# Fitting an antibody to ribosomal protein uS19

How does an antibody grip a surface where charge and grease sit side by side? This site on the bacterial small ribosomal subunit protein uS19 combines a loop rich in basic and polar residues with strands bearing a glutamate, a leucine and a tyrosine. Covering nonpolar groups is generally favorable, but burying a charge without a partner is costly.

Target sequence: MARSLKKGPFADDHLLKKVDEAIAKNSRKPIKTWSRRSTIFPQFVGLTFLVHNGKIFNEVYVTDDMVGHKLGEFSPTRTYHGHGKDKAKK

Starting antibody Fv: VH: QVQLVQSGAEVKKPGSSVKVSCKASGYTFDAILTSWVRQAPGQGLEYLGYILWVKGKTNYNEKFKGRVTITADKSTSTAYMELSSLRSEDTAVYYCARQTLRLLTDDDGFVWGQGTMVTVSS VL: DVVMTQSPLSLPVTLGQPASISCRSSQSLVLNDDFSFLNWFQQRPGQSPRRLIYKGSNRDSGVPDRFSGSGSGTDFTLKISRVEAEDVGVYYCMQDLLLLLTFGQGTKLEIK

Folding the sequences together gives this model.
Amino acid sequence: MARSLKKGPFADDHLLKKVDEAIAKNSRKPIKTWSRRSTIFPQFVGLTFLVHNGKIFNEVYVTDDMVGHKLGEFSPTRTYHGHGKDKAKK
Amino acid sequence: QVQLVQSGAEVKKPGSSVKVSCKASGYTFDAILTSWVRQAPGQGLEYLGYILWVKGKTNYNEKFKGRVTITADKSTSTAYMELSSLRSEDTAVYYCARQTLRLLTDDDGFVWGQGTMVTVSS
Amino acid sequence: DVVMTQSPLSLPVTLGQPASISCRSSQSLVLNDDFSFLNWFQQRPGQSPRRLIYKGSNRDSGVPDRFSGSGSGTDFTLKISRVEAEDVGVYYCMQDLLLLLTFGQGTKLEIK
């Protein structure tokens, strides 16, 4: 079902479940997710996410100023710079 | 370079409380966790609990719940640990330590304070 | 809770010889091939602890290359390729997978 209330925030139920588990365990393990469209809720603050950008997972540590934004905003698609412009893989 | 400077040694009577301070030199704490660890004479390291600076969230080792309170003041860059209902077994060096919560992109060390000796004796 | 178990607890070593300290965790600390939630600390007599190794195998700033960390899953090792007099002290492993940190019992390294 793709229909949603346009004014309500969205978060993937699977993501919310992972967040609840991490909070309950006091875990530092980053939460791997493909849910770029999920809204960052206040309980996400202080957690680390690995957010897929279509190619790789980028680390997103959530701070207060990120609340209300989408996770994907902090894991941009890989910017084209040509070879050698990105940080070289070792 | 980050330094943690703790308050001075204290001698306390059983049943009283102690509050140890831990002042960090100089930067923003939004991705920082401060831990409190103690070490009785000749013994290993025992964890007391932590505070997350980004939202003031604390959690404590179950052994110390009800007796330990950890707080922080961002305006002075200072964390505090208060231990109440002191007993002779609480005689130890109390350390603060800090680490980044950023796992993959940053690491600015795991920094220990100099320690605060707390002696509980009648 | 993650229980951390070190062995040996006492480690007398001849100057210039290698030393090896083991640490086992009650659950896996591995995130990926290059990252384990496992740290090693050195505490010299009369001093605060100092981090030597983080993420399982990375040397902290200023730590001599004779120190190395290895291991995976639940089994980790700190090695000193050639023990020097300044290496005397107590060594602790620590897990930081969970925010309520836990330490091993400590290994006292002495020159015999």

All structures and binding effects here are predicted by computation, not measured in a laboratory. H: and L: mark the antibody's heavy and light chains, each numbered sequentially, and unprefixed residues belong to the target. Each candidate is made from the best design so far, called the template.

1. H:Leu33Ala/H:Leu101Ala/H:Leu104Phe ranks about level with the starting design, which remains the template. H:Phe104 reaches beyond Glu59 to Pro30 and Leu50, while H:Ala101 still touches Tyr61 and adds a backbone hydrogen bond to Arg28. Neither residue at H:33 engages the target. The extra contacts bring no evident net benefit.

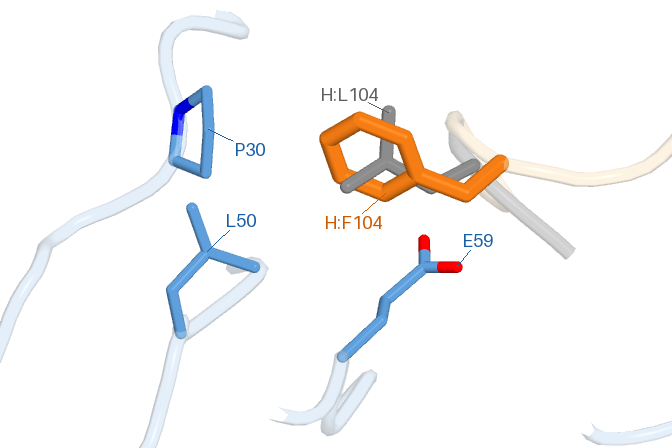
H:Leu104Phe beside Pro30, Leu50 and Glu59, with the old side chain gray, the new one orange and target residues blue. Each close-up shows one of several predicted models, with close polar atoms joined by dashes; the text counts only contacts that most of the models share.

2. H:Lys55Asn/L:Leu98Gln is predicted to strengthen binding and becomes the template. L:Gln98 trades packing against Ser27 for a hydrogen bond to the Lys25 backbone. H:Asn55 stays against Val45 without the lysine's hydrogen bond. Elsewhere, H:Tyr50 settles against Asn26 as H:Asn59 releases it. Shedding a positive charge near a basic target may help, but neither replacement is tested alone.

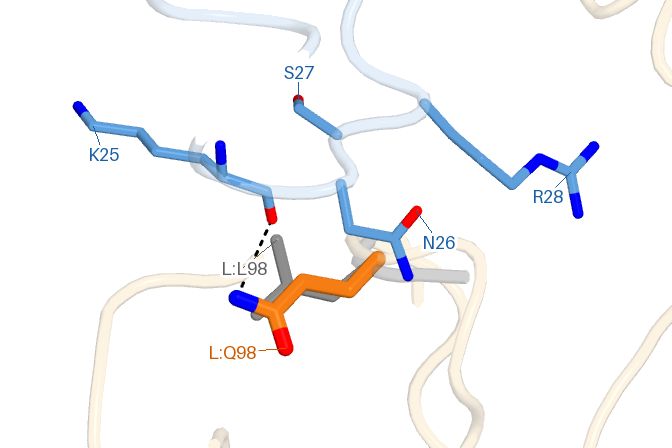
L:Leu98Gln beside Lys25, Asn26, Ser27 and Arg28.

3. With H:Asp30His/H:Tyr50Trp, predicted affinity decreases sharply, and the pair is dropped. H:His30 loses the aspartate's contact with Thr63. H:Tyr50 both hydrogen-bonds to Asn26 and rests against it, whereas tryptophan only grazes it. H:Val54 and H:Asn55 also leave Val45, suggesting that the bulkier ring may displace their loop.

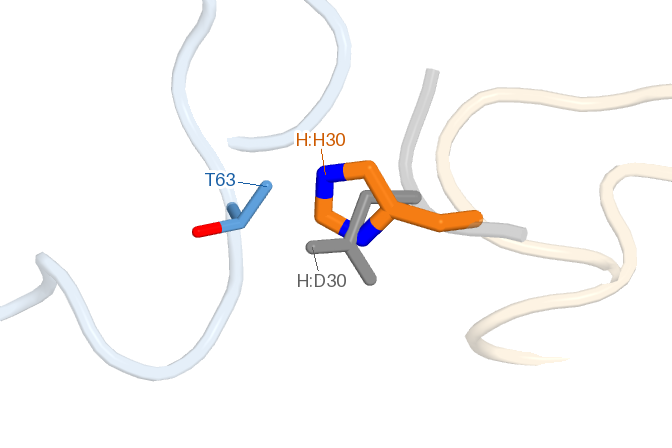
H:Asp30His shown with Thr63.

4. H:Thr100Asp/L:Asn58Thr/L:Gln98Leu leaves predicted affinity about the same and is not kept. The H:100 bond to Arg28 survives, as a backbone bond can, and L:58 has no lasting contact either way. L:Leu98 swaps the Lys25 hydrogen bond for packing on Lys25 and Ser27, so glutamine appears dispensable here.

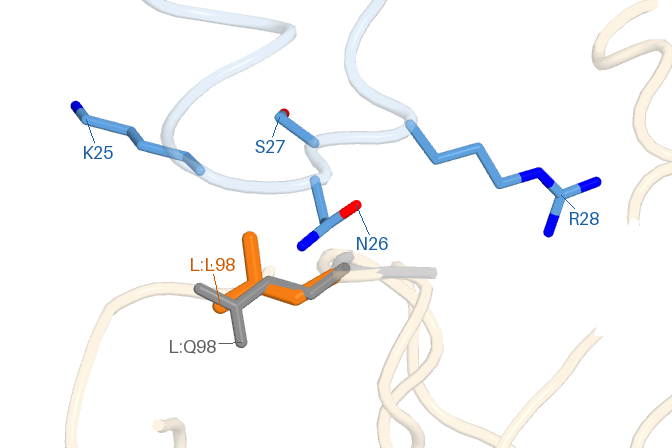
L:Gln98Leu alongside the target stretch from Lys25 to Arg28.

5. H:Leu104Tyr/L:Leu31Phe/L:Leu97Val ranks higher, and all three replacements carry forward. Both new rings reach Leu50 while preserving the leucines' contacts, H:Tyr104 with Glu59 and L:Phe31 with Lys29 and Pro30. L:Val97 holds Arg28 and Lys29 as before. Covering the nonpolar Leu50 is a plausible source of the gain.

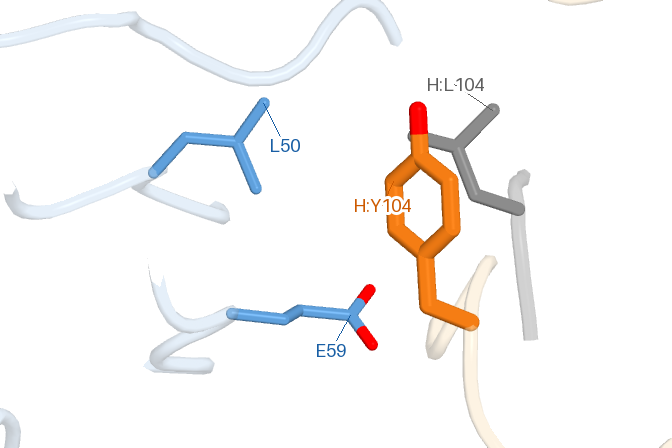
H:Leu104Tyr with Leu50 and Glu59.

6. Under H:Ala31Lys/H:Leu101Trp/H:Leu103Met, the modelled interaction gets weaker, so the template stands. H:Lys31 retains Tyr61 and H:Met103 adds packing on Glu59, but H:Trp101 loses Tyr61. Arg28 gains a bond from H:Gln99 while losing both its H:Thr100 bond and its L:Asp96 salt bridge. The tryptophan may be too large for the space between Arg28 and Tyr61.

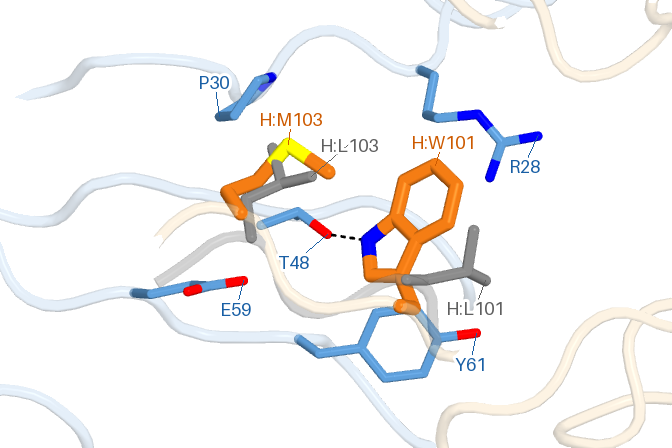
H:Leu103Met and H:Leu101Trp among Arg28, Pro30, Thr48, Glu59 and Tyr61.

7. H:Ile32Met/L:Asp96Asn makes little difference to predicted binding and is set aside. H:32 stays out of contact. Neutralizing L:Asp96 removes the salt bridge to Arg28, yet H:Gln99 picks up a hydrogen bond to that arginine, perhaps compensating.

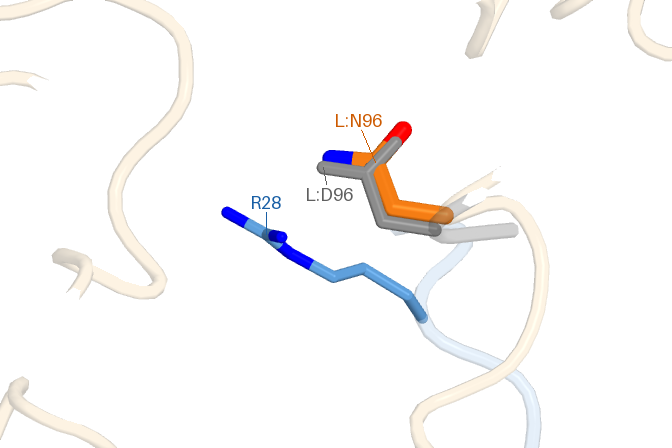
L:Asp96Asn next to Arg28.

8. For H:Ile32Val/H:Leu103Ile/H:Asp106Ser, the ranking holds roughly steady and the template is unchanged. H:Ile103 reproduces leucine's Pro30 packing and backbone bond to Glu59, and the other two positions lack stable contacts throughout. New hydrogen bonds to Thr48 and Glu59 may be offset by H:Leu101 slipping off Arg28.

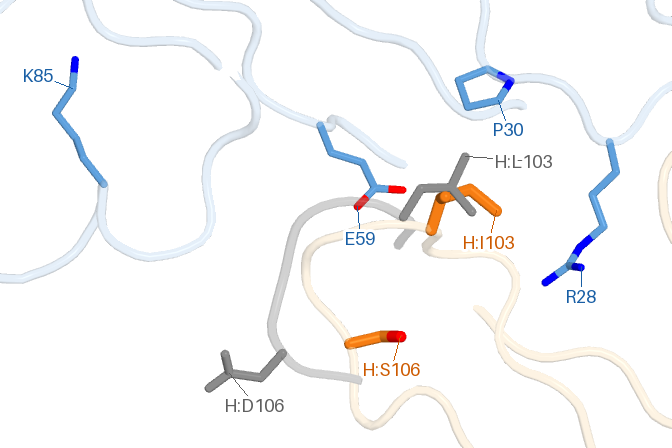
H:Leu103Ile and H:Asp106Ser with Arg28, Pro30, Glu59 and Lys85.

9. H:Ala31Gly/H:Ile32Thr ranks alongside the template and is not adopted. Without its methyl group, H:31 scarcely reaches Tyr61, and H:32 remains unengaged. H:Asp30 and H:Arg102 both gain contact with Tyr61, which may make up the loss.

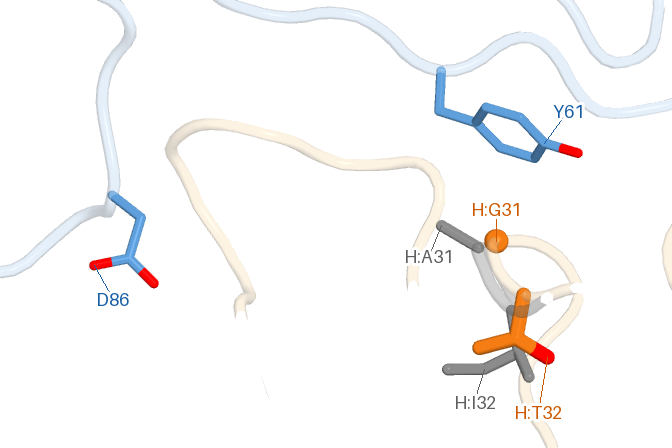
H:Ala31Gly and H:Ile32Thr with Tyr61 and Asp86.

10. H:Thr28Ile/H:Phe29Ser/L:Gln98Leu has no clear effect on predicted affinity, leaving the template in place. Neither heavy-chain position holds the target before or after. L:Leu98 gives up the Lys25 bond and leans on Ser27, again apparently an even exchange.

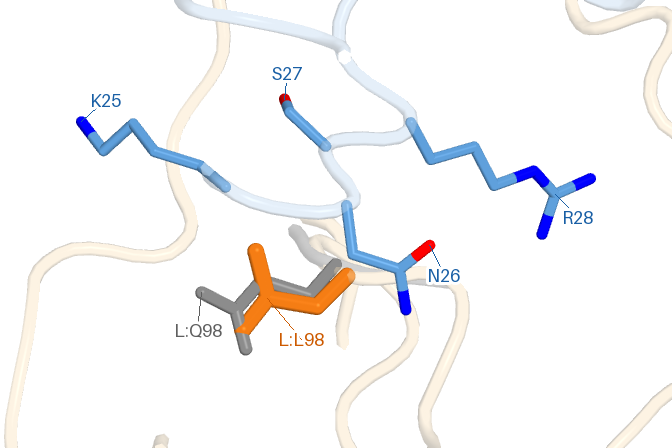
L:Gln98Leu near Lys25, Asn26, Ser27 and Arg28.

11. H:Phe29Arg/H:Val54Ile is predicted to weaken binding and is discarded. H:Val54 touches Val45, Tyr61 and Thr63, but isoleucine misses Tyr61, and neighboring H:Asn55 loses Val45. The extra carbon may spoil a snug fit. Alternatively, arginine at H:29 could unsettle its own loop, although neither residue there steadily contacts the target.

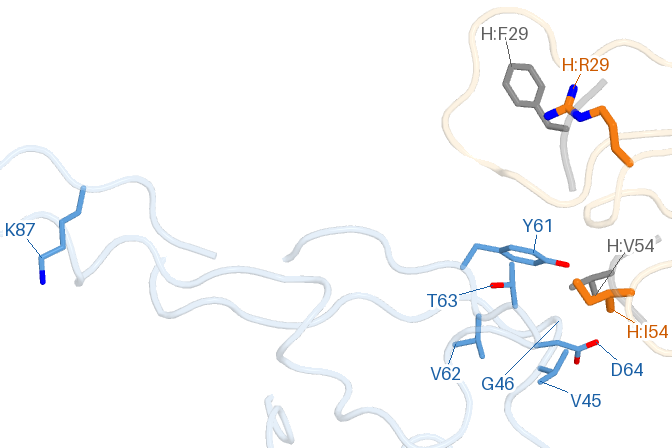
H:Val54Ile and H:Phe29Arg with target residues including Val45, Tyr61 and Thr63.

12. With H:Leu33Gln/H:Leu101Met/L:Asn32Glu, predicted affinity increases, giving a new template. H:Gln33 hydrogen-bonds to Arg28 from a previously idle position, and L:Glu32 turns a glancing contact with Lys32 into a salt bridge. H:Met101 keeps Tyr61 but leaves Arg28. That arginine also loses its H:Thr100 bond, and its L:Asp96 salt bridge gives way to a backbone bond. The new partners for two basic residues probably outweigh these losses.

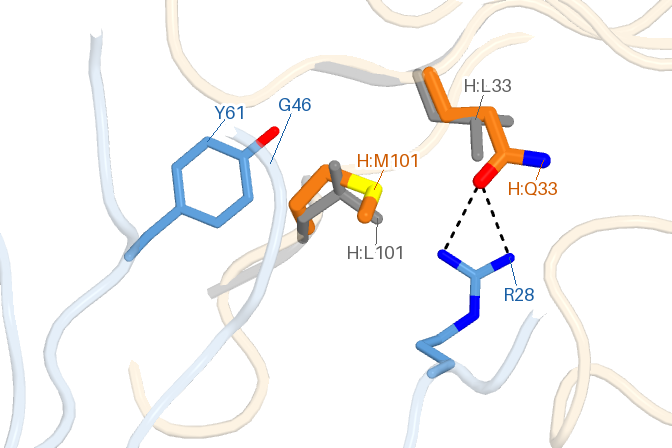
H:Leu101Met and H:Leu33Gln with Arg28, Gly46 and Tyr61.

13. H:Tyr104Asp/L:Phe37Met/L:Asp96Tyr ranks far lower and goes no further. H:Asp104 abandons Leu50 and puts a negative charge beside Glu59, while H:Ala31 and H:Met101 lose Tyr61. Both light-chain positions retain their earlier contacts, so repulsion and lost nonpolar cover at H:104 are the likeliest causes.

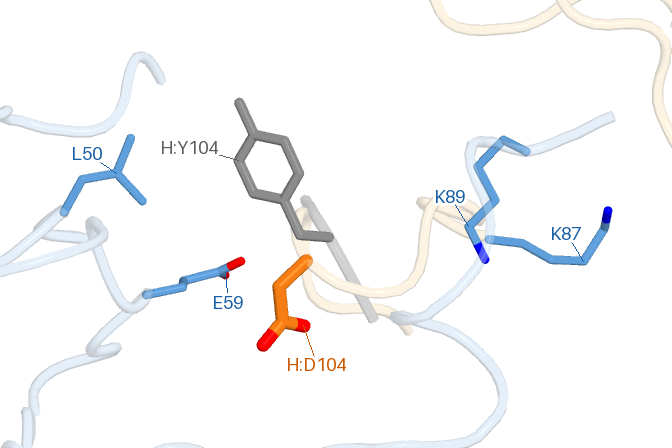
H:Tyr104Asp with Leu50, Glu59, Lys87 and Lys89.

14. H:Met101Ser/L:Phe37Tyr/L:Leu101Gln makes the modelled interaction much weaker and is rejected. In the template, H:Met101 lies against Tyr61, L:Phe37 covers Arg28 and Lys29, and L:Leu101 brushes Arg28. All three replacements add polarity, but the candidate cannot be placed reliably on the target, so contacts cannot explain the drop.

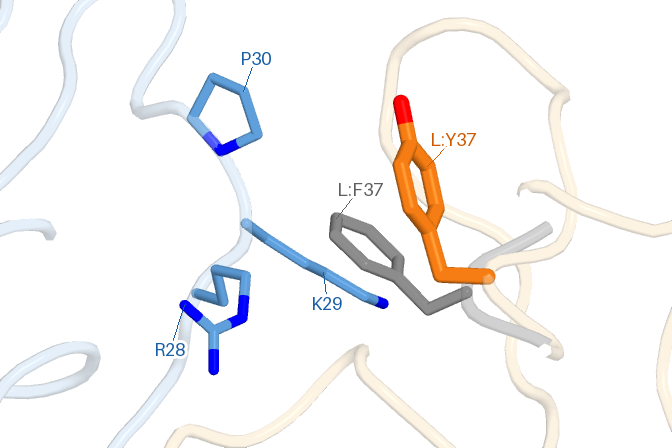
L:Phe37Tyr laid onto the template's pose, beside Arg28, Lys29 and Pro30.

15. H:Tyr104Leu/H:Asp106Trp/L:Phe31Tyr ranks about the same, and the template stays. In this setting H:Leu104 reaches Leu50 and Glu59 just as tyrosine does, so a ring seems optional there. L:Tyr31 keeps its packing and adds a bond to the Pro30 backbone, while L:Glu32 loses packing on Lys32. H:106 still makes no lasting contact.

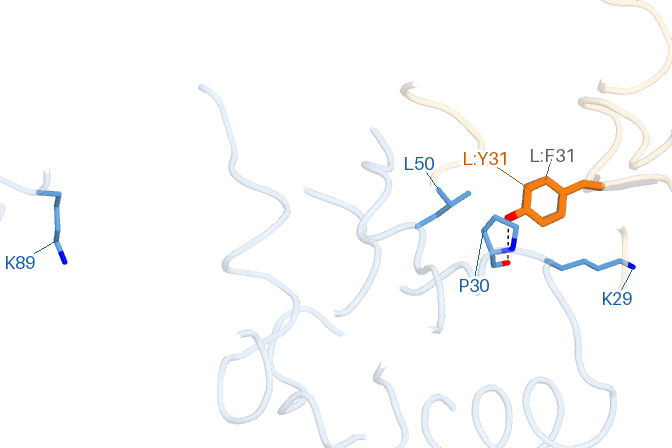
L:Phe31Tyr with Lys29, Pro30, Leu50 and Lys89.

The best design is candidate 12, which includes the replacements from candidates 2 and 5. It ranks far higher than the start, and its interface is predicted with confidence.

Final sequence: VH: QVQLVQSGAEVKKPGSSVKVSCKASGYTFDAIQTSWVRQAPGQGLEYLGYILWVNGKTNYNEKFKGRVTITADKSTSTAYMELSSLRSEDTAVYYCARQTMRLYTDDDGFVWGQGTMVTVSS VL: DVVMTQSPLSLPVTLGQPASISCRSSQSLVFEDDFSFLNWFQQRPGQSPRRLIYKGSNRDSGVPDRFSGSGSGTDFTLKISRVEAEDVGVYYCMQDVQLLLTFGQGTKLEIK

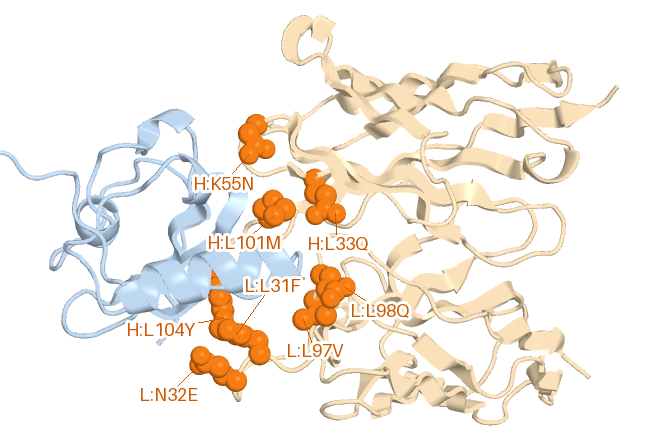
The final complex, with the target pale blue, the antibody pale orange and side chains that differ from the start as orange spheres.

What does uS19 want from a binder? Along the stretch from Lys25 to Lys32, the predictions favor well-placed polar partners: H:Tyr50 for Asn26, H:Gln33 for Arg28 and L:Glu32 for Lys32. Backbone bonds from L:Val97 and L:Leu99 and packing from L:Phe37 complete that grip. L:98 accepts glutamine or leucine, and a salt bridge from L:96 appears optional.

On the nonpolar patches, they favor an aromatic L:31 over Pro30 and Leu50, leucine or isoleucine at H:103, and leucine or an aromatic at H:104, with the latter two positions bonding to Glu59 through the backbone. Around Val45 and Tyr61, the best model uses compact H:Val54, neutral H:Asn55 and flexible H:Met101.

The predictions argue against an acid beside Glu59, extra bulk at H:50, H:54 or H:101, and making several nonpolar residues around Arg28 and Tyr61 more polar at once. Because every candidate combines replacements, these preferences for individual positions remain inferences.